The binder covers a surface with two parts: a hydrophobic patch where helices meet strands, and an adjoining polar, acidic loop that leads into a strand. The target is an SCP2 domain-containing protein from Pseudonocardiaceae, and the binder is a nanobody (VHH). All structures and binding outcomes here come from computation, not from experiment.

Target sequence: MEFMSQEHVEAMNELLTGSEEVSVAARKLPREYVLGYELTDGPADGATVHWQLRFGTGGTTFALTAVPDADVLLRGDWRVALTAMARNRRSEEQVDDGLVADGDMESLMAAVGEQFAVARKVATLETTFPV

Starting nanobody: DVQLVESGGGLVQPGGSLRLSCAASESIVSRYSMAWYRQGPGEQRELVAVINVFGELNYADSVKGRFTISRDNAKNMVYLLMSNLRPEDTAVYYCNRNGGTPWGQGTQVTVSS

Predicted starting complex, target first:
Amino acid sequence: MEFMSQEHVEAMNELLTGSEEVSVAARKLPREYVLGYELTDGPADGATVHWQLRFGTGGTTFALTAVPDADVLLRGDWRVALTAMARNRRSEEQVDDGLVADGDMESLMAAVGEQFAVARKVATLETTFPV
Amino acid sequence: DVQLVESGGGLVQPGGSLRLSCAASESIVSRYSMAWYRQGPGEQRELVAVINVFGELNYADSVKGRFTISRDNAKNMVYLLMSNLRPEDTAVYYCNRNGGTPWGQGTQVTVSS
């Protein structure tokens, strides 16, 4: 499946919803937190690509929708960001991801670092990168 | 344009420790992935350590367990704590946002008895 396709997001959310580890971590949160991505110059005729990670008190979910009021919004060029993500996934030499954080990333990661780590572990799936 | 200034290098015996510092001219340390690189004599510049925007740490295999990258967002500083230094760690060390430019002058680390 293609990375961050509808199929990929649905598969990840199924794994997250079924995970006790995700649920246990989520219950520690005092509130919901949202991390958004805004990736410009996307593959559909340059359209901006949006996705989000929502760290709720009941669990963590992905969505392919814009969230302009996220706790942190990561912005960058779609191709640069996905190239860096693909290299990290393959344990290759890292390249500049081009991402710039808008919002207090330090506070967000202090709040949801555990939930983010658990979600990444649980929702790891084999994907192809469209770069 | 952002300037990055490395400091804290020097001459140290094998097994010694050094703490490198990287001062940024602007508030970028919290907003970008930050990295340390090194370049030994006649060698290509290589990645040593990364702290990404999420605060996740990655290290080259050659330095795992000996080097620690950290940052202080309030002071716009990135650090590299180097312990149990070996002669092969001799290099000019550079701080940069991961893959970005321009490069600073670097700080020389020499590990020799």

Numbering is sequential along each chain and follows no antibody scheme. At the start, the binder's Phe54 lies on the hydrophobic patch, its CDR1 runs beside target Val100 and Ala101, and its framework Asn73 hydrogen-bonds to target Glu106. Each mutant is built from and compared with the reference, the best design so far.

The first mutant carries F54I in CDR2, where Phe54 rests against target Leu35, Leu74, Met105, Met109 and Phe116. It is expected to be a weaker binder, and it cannot be placed reliably on the target. Isoleucine is hydrophobic too, but probably too short to fill the space of the ring.

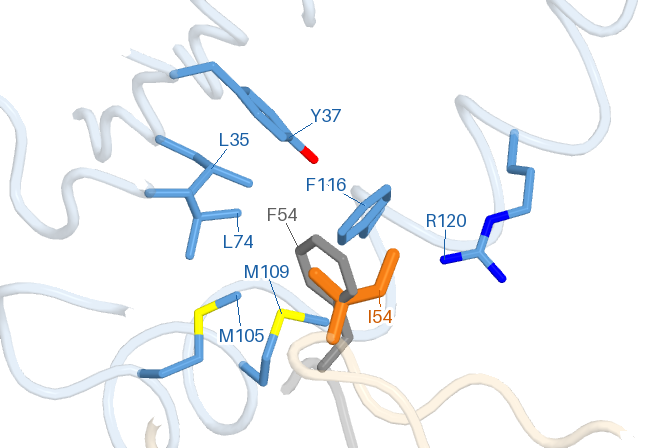
F54I near target Leu74, Met105, Met109 and Phe116, with the old side chain gray, the new one orange and target residues blue. Dashes in these pictures mark polar contacts in a single prediction; only those that persist from model to model count as bonds in the text.

R31S and V53I come together. In CDR1, Arg31 leans on target Val100 and hydrogen-bonds to the Ala101 backbone, while Val53 in CDR2 grazes target Leu74, Leu99 and Met105. The pair is expected to give a much weaker binder. No dependable binding mode emerges, so either the shortened side chain or the added bulk could be responsible.

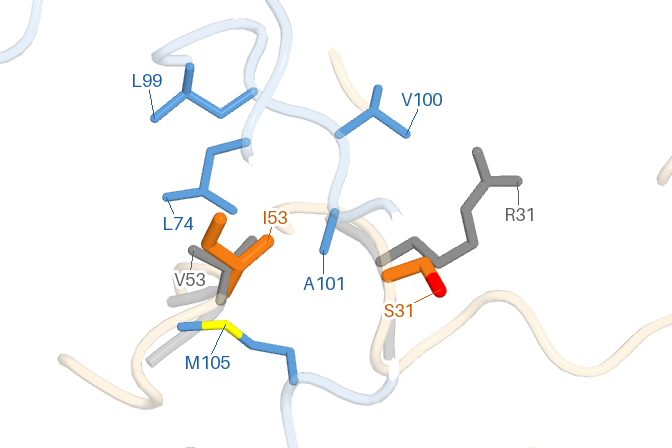
R31S and V53I beside target Leu74, Leu99, Val100, Ala101 and Met105.

The CDR2 swap E56W replaces a glutamate that forms a salt bridge with target Arg120. This mutant is expected to be a stronger binder and becomes the reference. Trp56 lies against target Met109, Phe116 and Arg120. Covering more of the hydrophobic patch, while keeping contact with the arginine, seems to outweigh the lost charge pair.

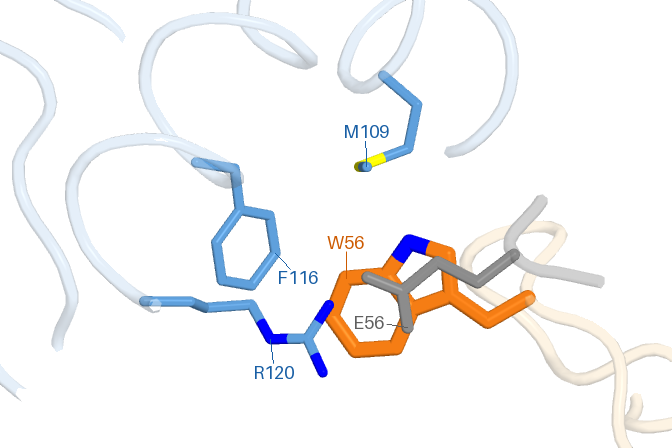
E56W with target Met109, Phe116 and Arg120.

Y32W and F54W enlarge two aromatics: CDR1's Tyr32, which contacts target Val100, and Phe54 on the hydrophobic patch. A much weaker binder is expected, with no reliable placement. The patch may lack room for an indole at binder position 54, though neither swap is tested alone.

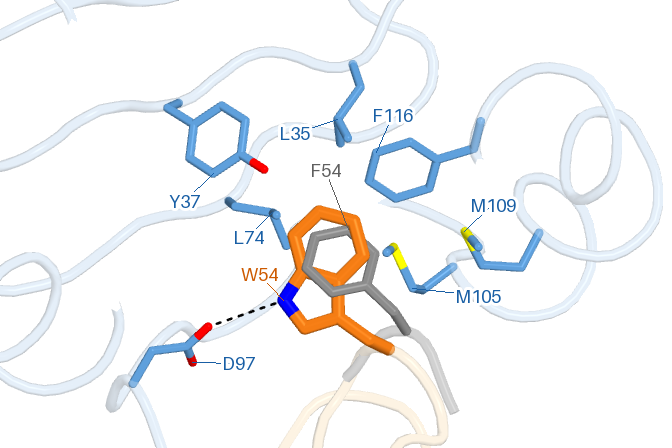
F54W among target Leu35, Leu74, Met105, Met109 and Phe116.

R31Q, F54L and G99R span all three CDRs. Arg31 bonds to target Ala101, Phe54 occupies the patch, and Gly99 just reaches target Asp96. The mutant is expected to be a much weaker binder, and its position on the target is uncertain. Leucine may be a poor substitute for the ring, but the other swaps could matter as much.

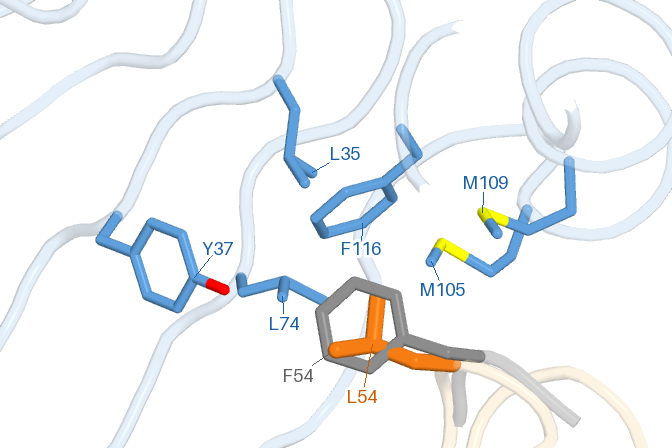
F54L among target Leu35, Leu74, Met105, Met109 and Phe116.

In the mutant with Y32H, S33N and F54S, the swaps replace Tyr32 on target Val100, Ser33 with its hydrogen bond to target Asp97, and Phe54 on the patch. It is expected to be a much weaker binder. With no trustworthy complex to inspect, one plausible cause is that a small polar serine leaves the hydrophobic surface uncovered.

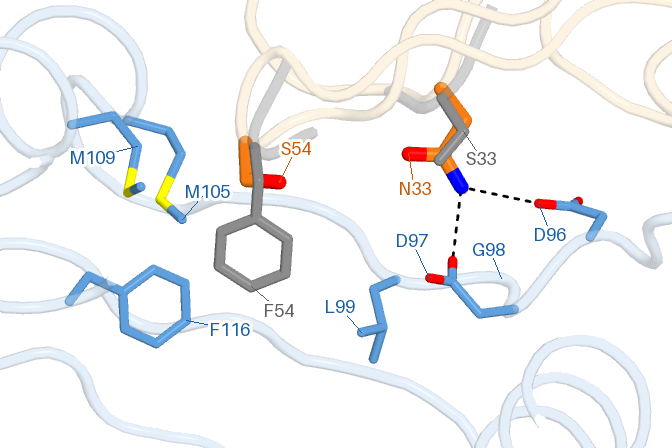
F54S and S33N near target Asp97, Met105, Met109 and Phe116.

R31S now appears alone, replacing an arginine that bonds to the backbone of target Ala101 through both main chain and side chain. The result is expected to be a weaker binder. Ser31 keeps only the main-chain bond, while binder Val53 loses contact with target Leu74 and binder Trp56 with target Met109. The arginine side chain may therefore help seat CDR2 as well as CDR1.

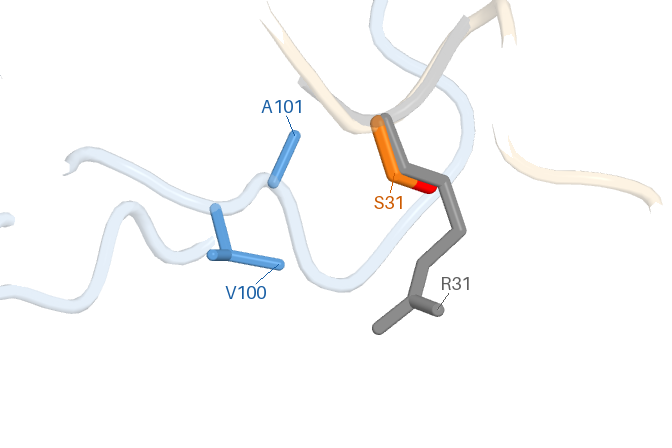
R31S beside target Val100 and Ala101.

V50G and N58T alter two CDR2 residues that touch target Gln94 in the acidic loop, with Asn58 also hydrogen-bonding to it. Expected to be a stronger binder, this mutant takes over as the reference. Gly50 only brushes target Val95, and Thr58 does the same to target Gln94. Elsewhere, binder Val53 and Asp61 gain backbone hydrogen bonds with target Asp97 and Glu93 respectively, although the second pair brings like charges together and CDR2 loses some hydrophobic contact. Smaller side chains may let the loop settle differently, but neither swap can be credited separately.

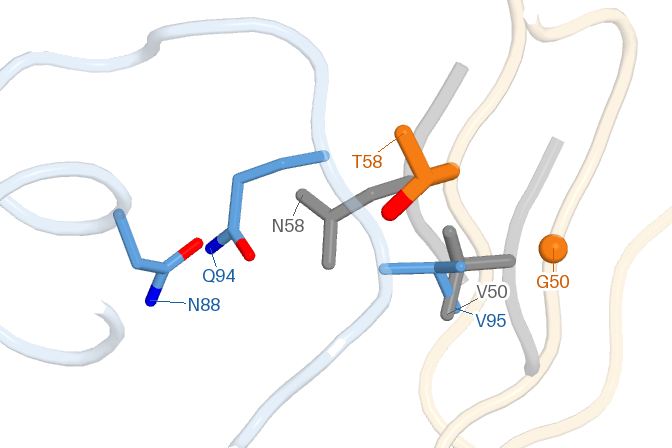
N58T and V50G near target Asn88, Gln94 and Val95.

R31K, Y32N and N98W follow. Arg31 pairs backbones with target Ala101, Tyr32 rests on target Val100, and CDR3's Asn98 hydrogen-bonds to target Asp96, Asp97 and the Leu99 backbone. The mutant is expected to bind about as well as the reference and is not kept. Lys31 preserves the backbone pairing, Asn32 makes little contact, and Trp98 lies along target Gln94, Val95 and Asp96. This new packing apparently offsets the hydrogen bonds to the loop that are lost, including those from binder Ser33, Val53 and Asp61.

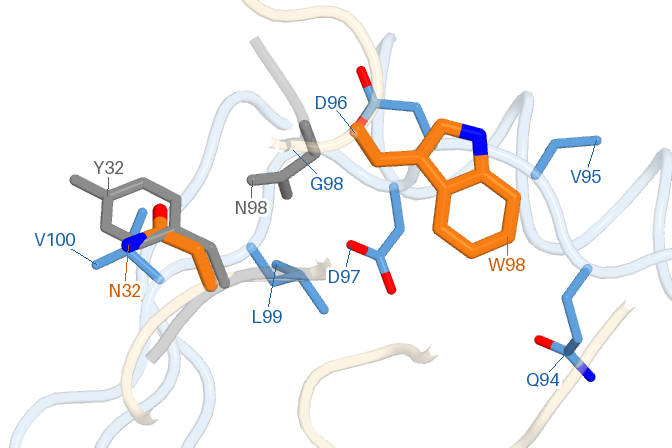
N98W and Y32N along target Gln94 to Val100.

Another mutant combines R31F, Y32R and Y59M. Arg31 and Tyr32 meet target Ala101 and Val100, and CDR2's Tyr59 skims target Glu93. A much weaker binder is expected. No reliable arrangement is found, perhaps because the altered CDR1 no longer fits beside the target strand.

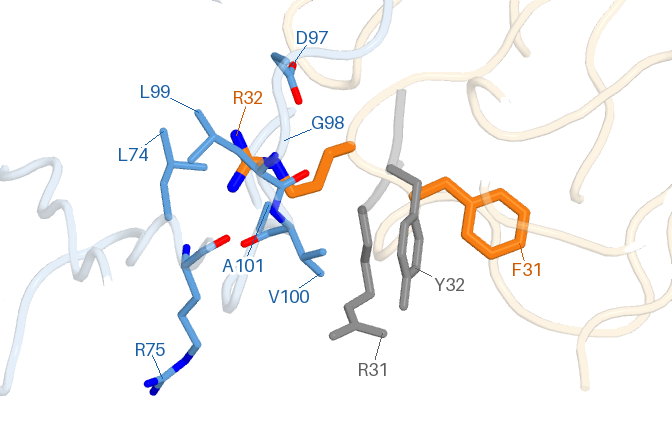
Y32R and R31F, laid onto the earlier design's pose, near target Leu99, Val100 and Ala101.

R31Y accompanies two reversions, G50V and W56E. In the reference, Arg31 bonds to target Ala101, Gly50 lies near target Val95, and Trp56 covers target Phe116 and Arg120. This mutant is expected to be a much weaker binder and has no well-defined placement. Giving up the tryptophan probably contributes, as may the loss of the arginine.

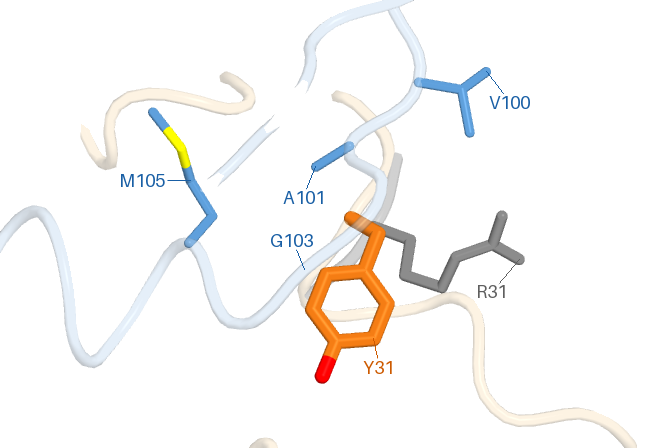
R31Y, laid onto the earlier design's pose, near target Val100, Ala101 and Met105.

N98W alone replaces the asparagine bonded to target Asp96, Asp97 and Leu99. Binding is expected to be essentially unchanged, so the reference stands. The nanobody shifts, with Trp98 against target Gln94, Val95 and Asp96, and binder Trp56 reaching target Gln94. Binder Ser33, Val53 and Asp61 again lose their hydrogen bonds, suggesting an even trade of polar contacts for packing.

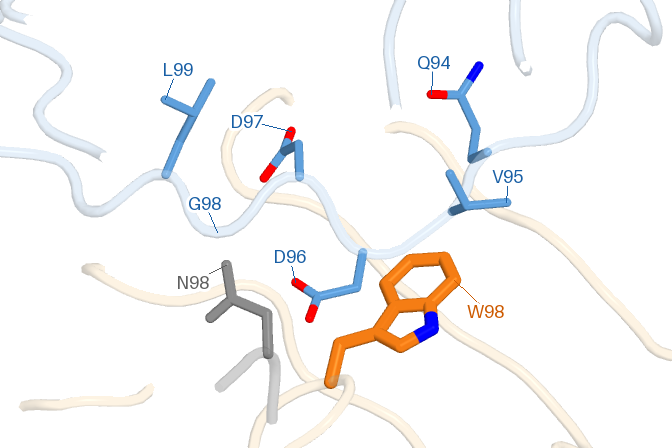
N98W along target Gln94 to Leu99.

The single swap R31Q changes the residue that pairs backbones with target Ala101. The mutant is expected to be a much weaker binder and cannot be positioned with confidence. The contacts do not explain this, since glutamine could make the same backbone bond. Positive charge may matter against this acidic target, which would fit the tolerance of lysine in combination.

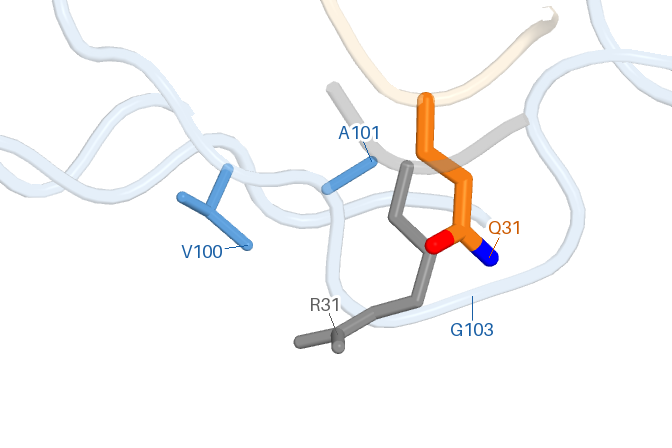
R31Q beside target Val100, Ala101 and Gly103.

S30G, N52D and N98V are made together. Ser30 in CDR1 lightly contacts target Ala101 and Met105, Asn52 in CDR2 grazes target Val95 and Asp97, and Asn98 bonds to the acidic loop. The expectation is a much weaker binder, with no dependable complex. A new negative charge near target Asp97 and a valine offering neither side-chain hydrogen bonds nor broad packing are both possible causes.

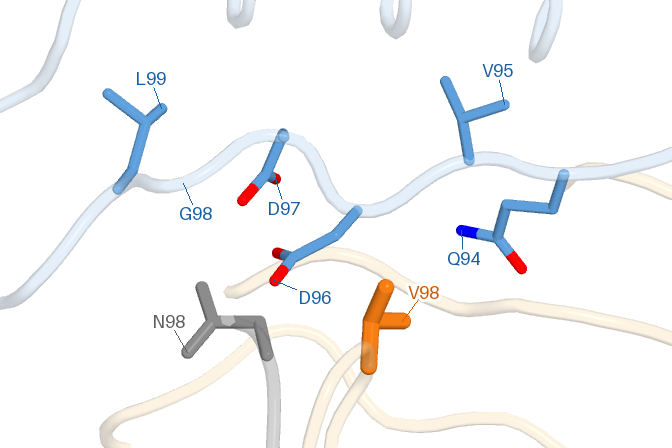
N98V along target Gln94 to Leu99.

W56E, T58N and N98D replace Trp56 on target Phe116 and Arg120, Thr58 at the edge of target Gln94, and Asn98 on the acidic loop. This mutant is expected to be a weaker binder. Glu56 recovers its salt bridge to target Arg120, and Asn58 makes only faint contact. Asp98 bonds to the loop backbone but sits close to the negative charges of target Asp96 and Asp97. Repulsion and the missing tryptophan likely both count against it.

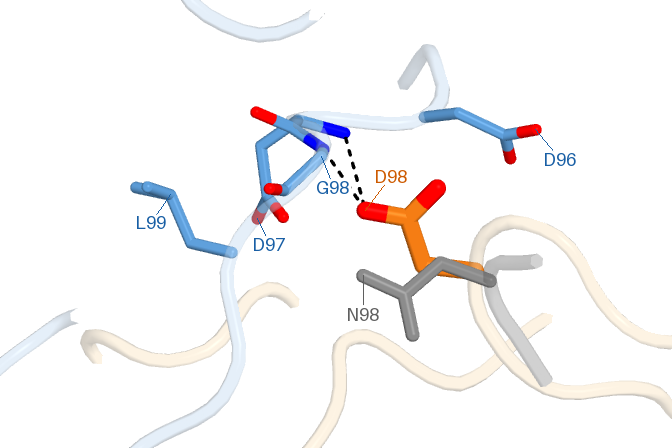
N98D beside target Asp96, Asp97, Gly98 and Leu99.

Y32N, G50V and N98W change Tyr32 on target Val100, Gly50 near target Val95, and Asn98 with its bonds to the loop. The mutant is expected to be a stronger binder and becomes the reference. The nanobody shifts, Trp98 lies along target Gln94, Val95 and Asp96, and binder Trp56 regains target Met109, while binder Ser33, Val53 and Asp61 lose their hydrogen bonds. Asn32 hardly reaches the target, and Val50 has no lasting contact. Because N98W alone is neutral, the gain seems to need one or both companion swaps, perhaps acting indirectly on how the binder sits.

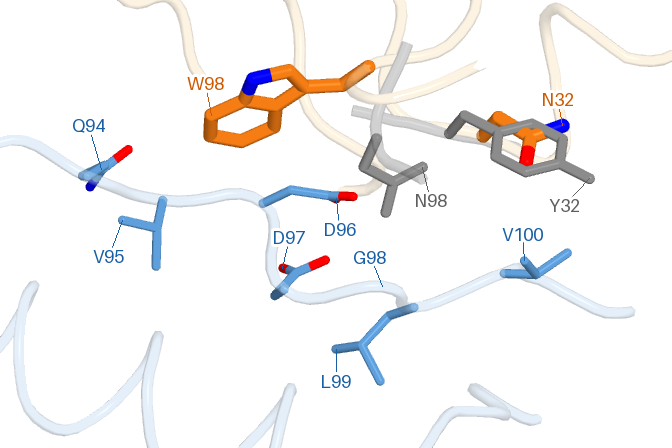
N98W and Y32N along target Gln94 to Val100.

This last mutant is the best design overall and is expected to be a much stronger binder than the start, although its predicted interface is only moderately confident. It carries Y32N, E56W, N58T and N98W, with position 50 back to valine.

Final nanobody: DVQLVESGGGLVQPGGSLRLSCAASESIVSRNSMAWYRQGPGEQRELVAVINVFGWLTYADSVKGRFTISRDNAKNMVYLLMSNLRPEDTAVYYCNRWGGTPWGQGTQVTVSS

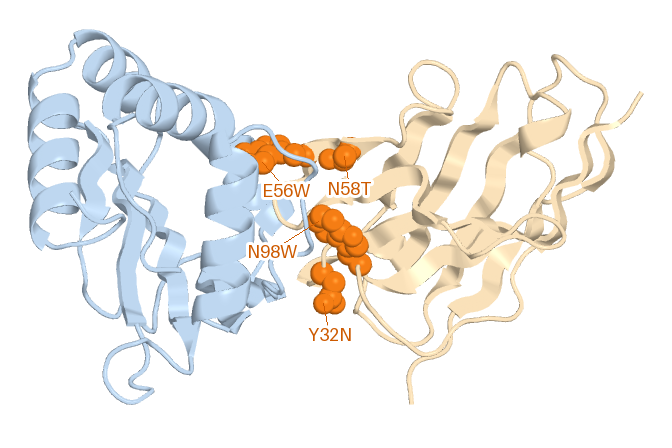
The whole final complex, with the target pale blue, the binder pale orange and side chains that differ from the start as orange spheres.

For this target, the predictions favor two aromatics in CDR2: Phe54 against target Leu74, Met105, Met109 and Phe116, and Trp56 across target Met109, Phe116 and Arg120. In CDR1 they favor arginine at position 31, or possibly lysine, with its backbone paired to target Ala101. The acidic loop accepts either a hydrogen-bonding asparagine or a broad tryptophan at binder position 98, the latter doing best alongside binder Asn32 and Val50. Small polar side chains complete the interface, with binder Thr58 bonding to target Gln94 and binder Asn73 to target Glu106. The predictions disfavor replacing Phe54, putting an uncharged residue at position 31, and returning position 56 to glutamate. Less certainly, since those swaps appear only in combination, they also disfavor aspartate at binder positions 52 and 98, facing the acidic loop.